# Tuning a nanobody against a DUF4259 protein

The starting design is a 120-residue nanobody (VHH) set against a largely helical, acid-rich surface of a DUF4259 domain-containing protein from Hymenobacter. All structures and binding effects here are computed, and only experiments could confirm them.

Target sequence: MAAWGPYNFDNDDATNFAGDFMNTGSEVMLLEALVAAAEEEAHVEAETALPALAAAEIVAAWRGHPGTDFLPGLLPMVQRLDISDDEELVELAQQAVEAILKDSEPRDMWTENKQLDTWEAAQKDLLARLDAEPNP

Starting nanobody: QVQLQESGGGLVQAGGSLRLSCAASGSISSILVMGWYRQAPGKQRELVAAILGKGYKVYANSVKGRFTISRDNAANTVYLQMNSLKPEDTAVYYCNVLIRGGYHTLPSYWGQGTQVTVSS

Computed backbone of the complex, before any changes:
């Protein structure tokens, strides 16, 4: 796992996911990343967790609540997303973030780096932005 | 490994209907997403519809209201009911599945494709 900070775009897996998403713009790409984490019954490995957190950030941005560190180049694609059922997509994103908060390789890494509080705060902020009213 | 068997394609007049099916078999622990893509000659492969195990469904805008995706989890089979077919629906239709493989792998498998031809 190549990461330079605890925020959700501060790693290669998230950056690669964002790059692929810019090329496809597909809701199904978000769903695949989110469901892999949300339906993991055990420990969520980084290869699953980091793309899922990036996908959840994209969902939050689509609802009008991008994080401060959101990739500016991604916003035009996000604004063009055609989401089939926004309530179910948000619930899936929340389930993914909650699974990752509970038991994941990123959680372990930031615990070891003594930045767990910062990393947890970022994910709780993401959950709050997912729960917020849509803002066109 | 996983094997995908698509069926149900063919030639149909505009306004007609077809039902595609795709059965997955082999070493499968969990199928997370099943879907249908299509590719017309000279065009890129595009999503048609996808369905999660819990029933969340996605459709391309061009097929909403005409196509219905469904899934039989016990049979590891996905279906695409295609109604009110148009000549622009002519393409090879591919089944795709995302599965949870061994040790945190998430492999994706493609079928061989089934031709759908809609005459005007």
């Amino acid at each position: 796992m190549a990461a330079w900070g605890p925020y959700n775009f501060d790693n290669d897996d998230a950056t690669n996911f964002a790059g692929d998403f810019m090329n496809t713009g597909s809701e199904v790409m978000l769903l695949e990343a989110l469901v892999a984490a949300a339906e993991e019954e055990a420990h969520v490995e980084a290869e699953t967790a980091l793309p899922a957190l990036a996908a959840a950030e994209i969902v939050a941005a689509w609802r009008g609540h991008p994080g401060t560190d959101f990739l500016p180049g991604l916003l035009p694609m996000v604004q063009r997303l055609d989401i089939s059922d926004d309530e179910e997509l948000v619930e899936l994103a929340q389930q993914a973030v909650e699974a990752i908060l509970k038991d994941s390789e990123p959680r372990d890494m930031w615990t070891e780096n003594k930045q767990l509080d910062t990393w947890e705060a970022a994910q709780k902020d993401l959950l709050a932005r997912l729960d917020a009213e849509p803002n066109p | 490994q996983v094997q995908l068997q698509e069926s149900g394609g063919g030639l149909v007049q505009a306004g007609g209907s077809l039902r595609l099916s795709c059965a997955a078999s082999g070493s499968i622990s969990s199928i997370l997403v099943m879907g249908w893509y299509r590719q017309a000659p000279g065009k890129q492969r595009e999503l048609v519809a996808a369905i999660l195990g819990k029933g969340y469904k996605v459709y391309a805008n061009s097929v909403k209201g005409r196509f219905t995706i469904s899934r039989d989890n016990a049979a590891n089979t996905v279906y695409l009911q295609m109604n009110s077919l148009k000549p622009e629906d002519t393409a090879v239709y591919y089944c795709n599945v995302l599965i949870r493989g061994g040790y945190h792998t998430l492999p994706s498998y493609w079928g061989q494709g089934t031709q759908v031809t809609v005459s005007s």

Residues are numbered sequentially along each chain, not by an antibody scheme. The binder's CDR2 lays Leu52, Tyr56 and Val58 around target Leu31, with Tyr56 hydrogen-bonding to target Glu27 and the backbone of Asp85. Binder Leu32 in CDR1 covers target Val35 and Ala36, while CDR3 reaches target Glu32, Ala36, Glu40 and Glu45. From the framework, Leu47 touches target Val28 and Asn61 hydrogen-bonds to target Asp82.

Every mutation is in the binder. Each mutant is built on, and compared with, the working design, meaning the best so far.

## Mutant 1

Problem: Suppose p.Arg100Ser were introduced into CDR3. What would happen to binding?

Solution: It is predicted to weaken. Arg100 forms a salt bridge with target Glu40 and a hydrogen bond to the backbone of target Ala36. The mutant has no reliable modelled pose, probably because short, neutral serine cannot replace those links.

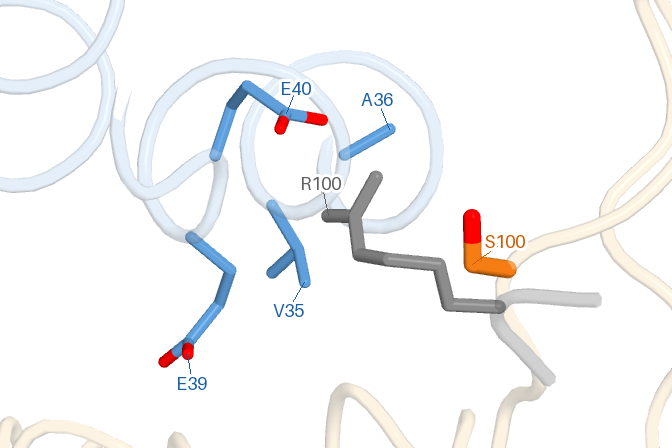
The p.Arg100Ser site near target Ala36 and Glu40, with the old side chain gray, the new one orange and target residues blue. Throughout, dashed lines are the polar contacts of just the one model drawn; the text follows the consensus of the predictions, so the two can differ.

## Mutant 2

Problem: If p.Val58Asp were made in CDR2, would you expect a stronger or weaker binder?

Solution: Weaker, by prediction. Val58 rests against target Glu27 and Leu31, whereas the mutant finds no convincing placement. A carboxylate is plausibly unwelcome between an acid and a hydrophobic side chain.

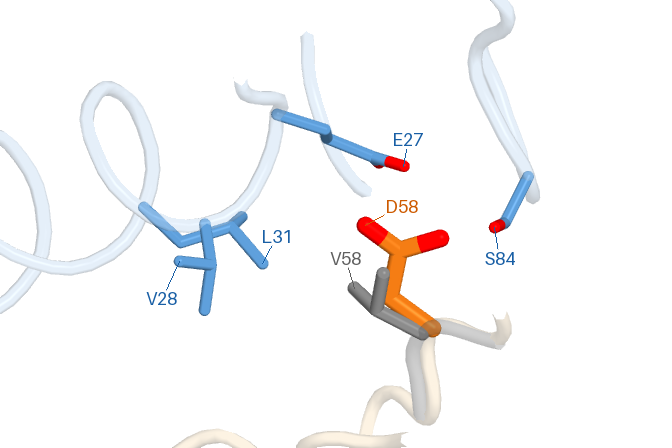
The p.Val58Asp mutant laid onto the earlier pose, near target Glu27, Val28 and Leu31.

## Mutant 3

Problem: Is the interaction likely to be reinforced by p.His104Arg in CDR3?

Solution: No, it is likely undermined. His104 leans on target Glu45, and with arginine the docking becomes uncertain. A positive charge would seem to suit that neighbour, so the contacts do not explain the loss.

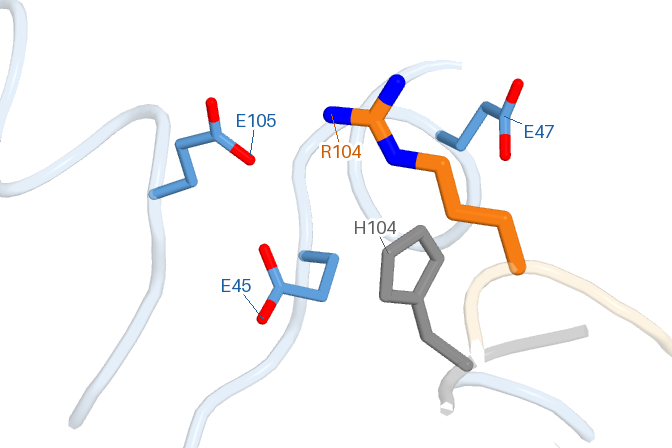
The p.His104Arg site with target Glu45, Glu47 and Glu105.

## Mutant 4

Problem: Classify p.Leu106Tyr, in CDR3, as affinity-enhancing, affinity-reducing or neutral.

Solution: Affinity-reducing, in the model. Leu106 sits against target Ala36, and tyrosine leaves the complex without a dependable arrangement. A rigid ring may fit poorly where leucine meets this small helix residue.

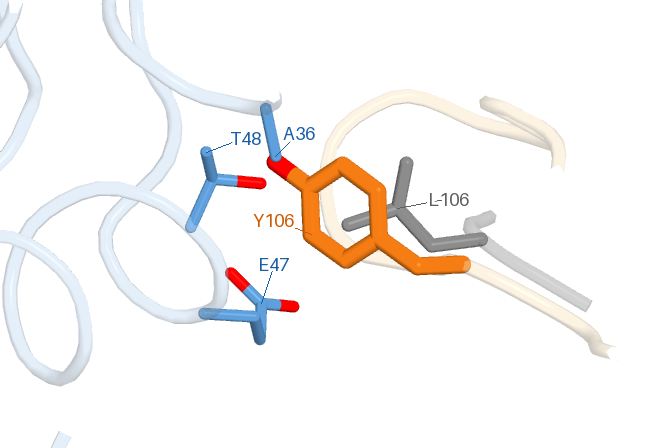
The p.Leu106Tyr mutant laid onto the earlier pose, near target Ala36, Glu47 and Thr48.

## Mutant 5

Problem: Suppose the binder carried p.Arg100Asn. How would binding respond?

Solution: It would probably weaken. Asparagine can donate hydrogen bonds, but it lacks the reach and charge that arginine brings to target Ala36 and Glu40. That may be why no trustworthy pose emerges.

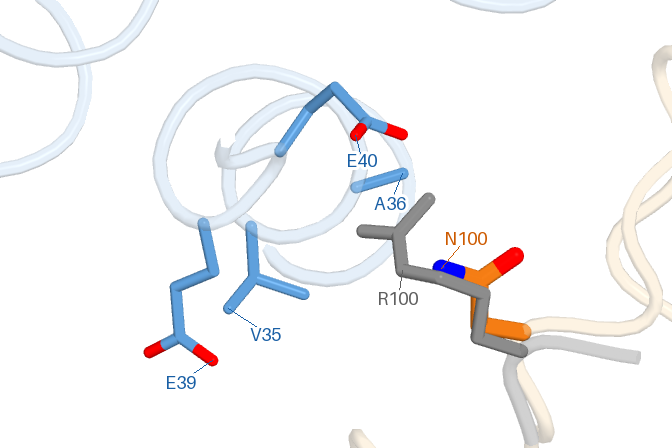
The p.Arg100Asn mutant laid onto the earlier pose, near target Ala36 and Glu40.

## Mutant 6

Problem: Would p.Leu106Phe give a stronger or weaker binder?

Solution: A weaker one is expected. Leucine's fit against target Ala36 again gives way to an uncertain complex. Phenylalanine has no hydroxyl, so the ring it shares with tyrosine is the likelier problem.

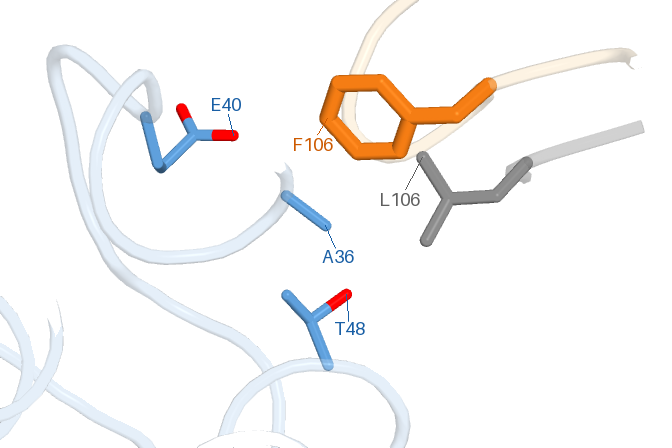
The p.Leu106Phe site with target Ala36, Glu40 and Thr48.

## Mutant 7

Problem: Is p.Lys54Asn, in CDR2, likely to reinforce the interaction?

Solution: No, it is predicted to undermine it. Lys54 only grazes target Glu39, yet the asparagine mutant cannot be placed with confidence. A long, positive side chain may matter near this acid even without a firm contact.

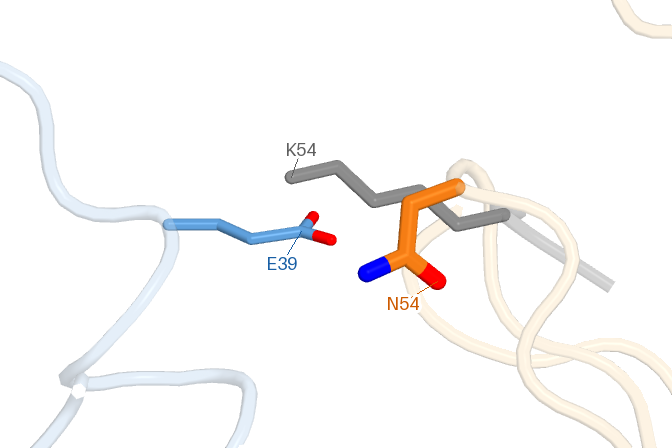
The p.Lys54Asn site with target Glu39.

## Mutant 8

Problem: Is p.Arg100Lys affinity-enhancing, affinity-reducing or neutral?

Solution: It is computed to be affinity-reducing. Lysine keeps the charge but, like serine and asparagine, yields no secure pose. Engaging both target Glu40 and the Ala36 backbone seems to need arginine's broad guanidinium group.

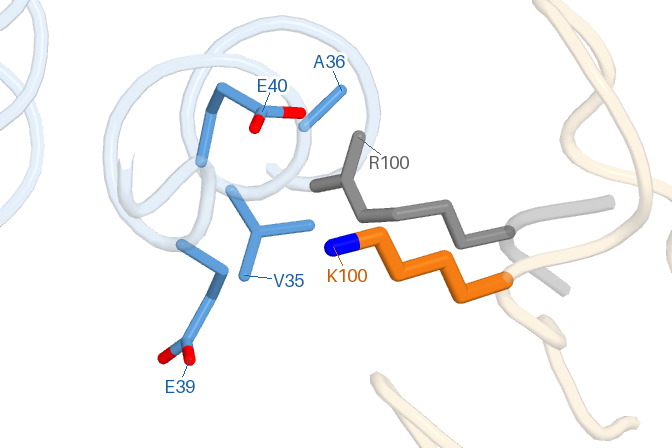
The p.Arg100Lys site with target Val35, Ala36, Glu39 and Glu40.

## Mutant 9

Problem: Suppose p.Val58Leu were introduced. What would become of binding?

Solution: It would likely weaken. Leucine preserves the hydrophobic character that valine presents to target Glu27 and Leu31, but the docking is doubtful. Size and branching apparently matter here too.

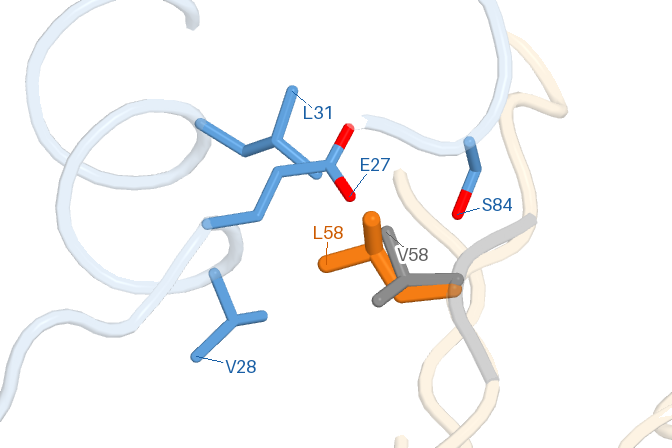
The p.Val58Leu mutant laid onto the earlier pose, near target Glu27, Val28 and Leu31.

## Mutant 10

Problem: With p.Val58His, would you call the binder stronger or weaker?

Solution: Weaker, as modelled. A larger, polar ring replaces valine beside target Glu27 and Leu31, and no clear binding arrangement results. This fits a snug site suited to a compact nonpolar group.

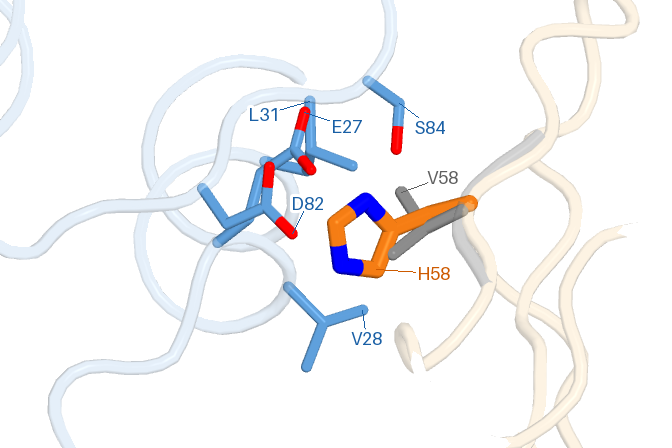
The p.Val58His mutant laid onto the earlier pose, near target Glu27, Val28 and Leu31.

## Mutant 11

Problem: Is the interaction likely to be reinforced by p.His104Asp?

Solution: Yes, it is likely reinforced, and this mutant becomes the working design. Asp104 keeps histidine's contact with target Glu45 but brings a negative charge close to both Glu45 and Glu40, so local chemistry does not explain the gain.

Elsewhere, binder Tyr56 gains packing against target Glu27 and Ser84, and binder Val58 against target Val28. The benefit may come from a slightly different seating of the nanobody.

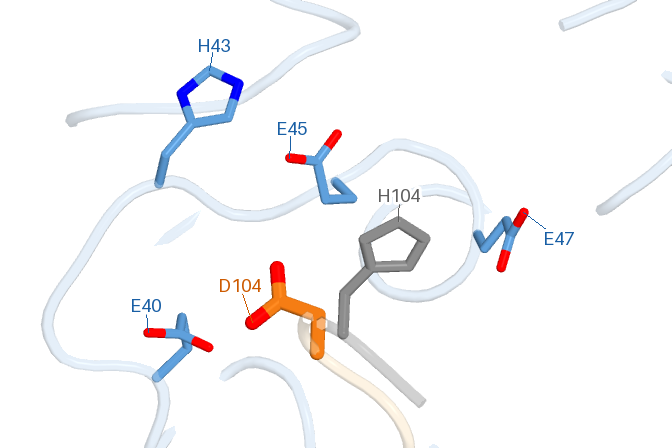
The p.His104Asp site with target Glu40, His43, Glu45 and Glu47.

## Mutant 12

Problem: Classify p.Val58Asn as affinity-enhancing, affinity-reducing or neutral.

Solution: Strongly affinity-reducing, by prediction. Val58 now nestles against target Glu27 and Val28, and the mutant has no credible pose. Asparagine is uncharged and fairly small, which suggests that polarity or the loss of valine's shape is enough to spoil the fit.

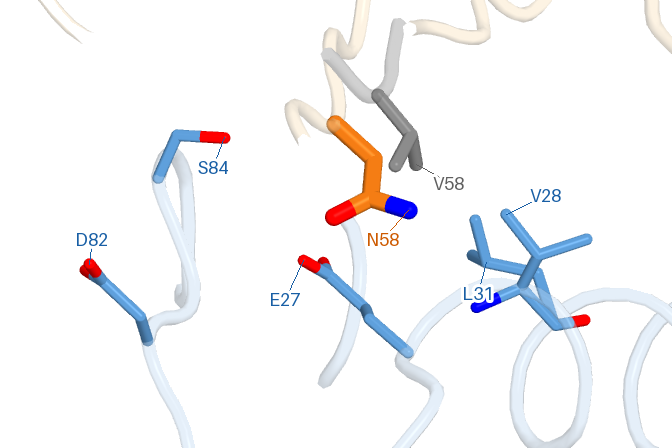
The p.Val58Asn site with target Glu27, Val28 and Leu31.

## Mutant 13

Problem: Suppose p.Leu98Arg were introduced into CDR3. What would happen to binding?

Solution: It would probably weaken greatly. Leu98 packs against target Glu32. Arginine might seem a natural partner for that acid, but the model cannot settle on a complex. The position may need leucine's nonpolar packing more than an opposite charge.

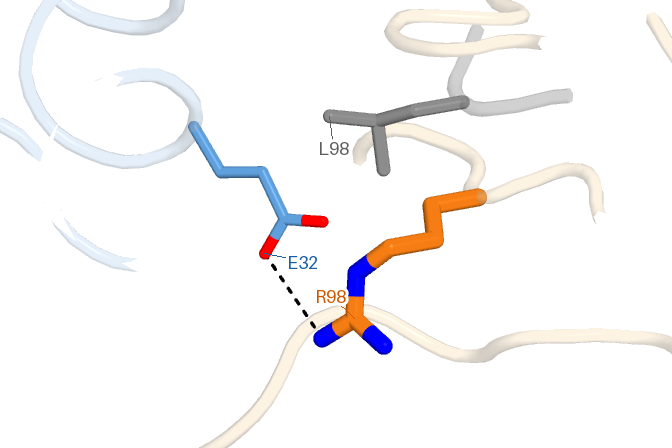
The p.Leu98Arg site with target Glu32.

## Mutant 14

Problem: If p.Lys54Arg were made, would the binder be stronger or weaker?

Solution: Much stronger, in the prediction, and the mutation joins p.His104Asp in the working design. Lysine merely brushes target Glu39 and Gln95. Arginine forms salt bridges with target Glu39 and Glu88 and a hydrogen bond to Gln95. Its longer reach and forked tip probably let it link neighbouring target helices.

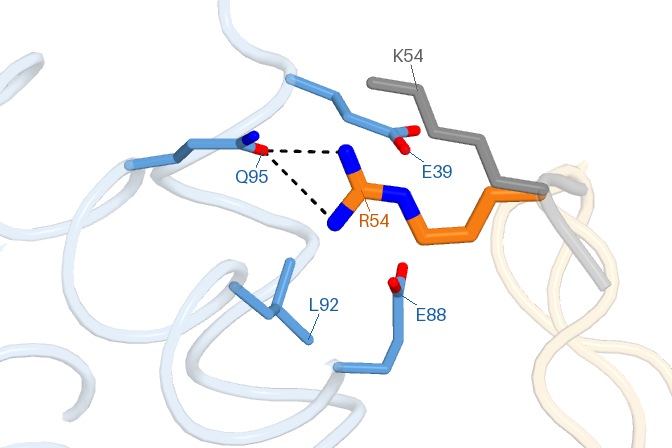
The p.Lys54Arg site with target Glu39, Glu88, Leu92 and Gln95.

## Mutant 15

Problem: Is p.Pro107Glu, in CDR3, likely to reinforce the interaction?

Solution: Yes, reinforcement is predicted, and the mutation is carried forward. Neither proline nor glutamate holds a lasting contact with the target. However, binder Asp104 loses both its packing and its like-charge encounter with target Glu45. Replacing the rigid proline may let the loop shift and ease that repulsion.

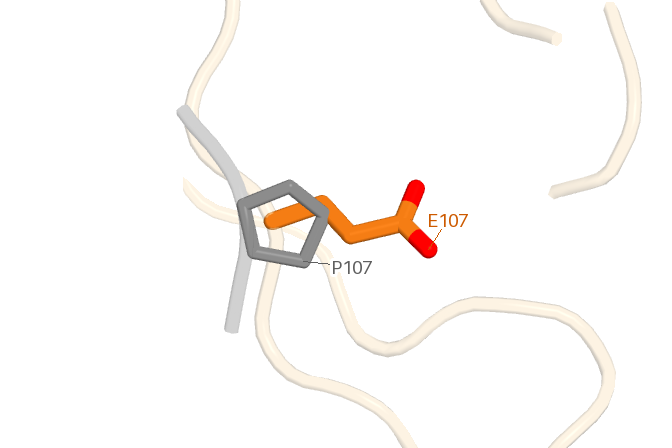
The p.Pro107Glu site, with no target residue close enough to be drawn.

## Mutant 16

Problem: Classify p.Val58Leu, made on the present working design, as affinity-enhancing, affinity-reducing or neutral.

Solution: Sharply affinity-reducing, as computed. Valine's packing against target Glu27 and Val28 gives way to an unreliable pose. The gains elsewhere do not appear to make room for leucine.

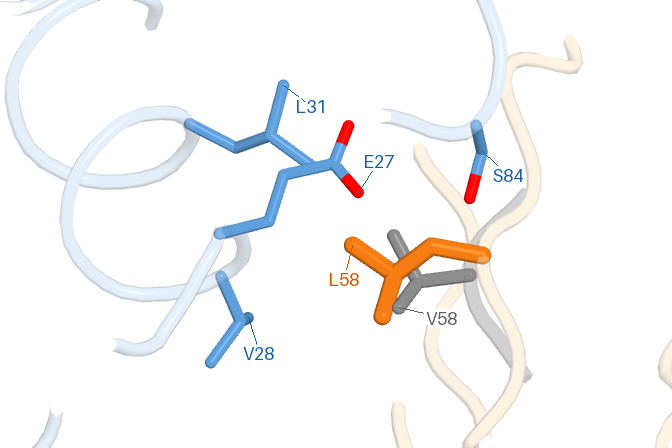
The p.Val58Leu site with target Glu27, Val28, Leu31 and Ser84.

## The resulting design

The best design carries p.Lys54Arg, p.His104Asp and p.Pro107Glu. It is predicted to bind far better than the starting nanobody, with a confidently modelled interface.

Its sequence: QVQLQESGGGLVQAGGSLRLSCAASGSISSILVMGWYRQAPGKQRELVAAILGRGYKVYANSVKGRFTISRDNAANTVYLQMNSLKPEDTAVYYCNVLIRGGYDTLESYWGQGTQVTVSS

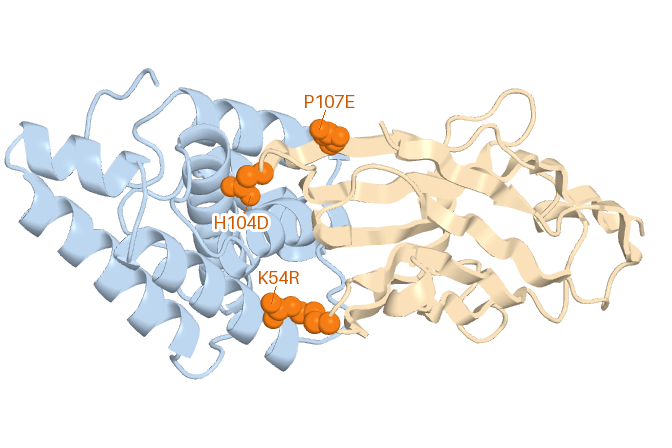
The whole final complex, with the target pale blue, the binder pale orange and the side chains that differ from the start as orange spheres.

## What this target wants from a binder

The predictions favor a nonpolar centre with well-placed arginines beside it. Binder Leu32, Val33, Leu47, Leu52, Val58, Leu98 and Leu106 cover the target helix from Glu27 to Ala36. Binder Tyr56 spans from target Glu27 and Leu31 to Ser84, Asp85, Glu88 and Leu89, and framework Lys64 pairs with target Asp82.

Arginine is favored over lysine at binder positions 54 and 100. In the best design, Arg54 forms a salt bridge with target Glu39, packs against Leu92 and hydrogen-bonds to Gln95. Arg100 holds target Glu40 and the Ala36 backbone.

The predictions argue against larger or polar replacements for binder Val58, aromatic rings at 106, and short neutral residues at 54 or 100. They also discourage adding positive charge simply because the target is acidic. Arginine fares worse at 98 and 104, while acids at 104 and 107 are favored, apparently through indirect effects.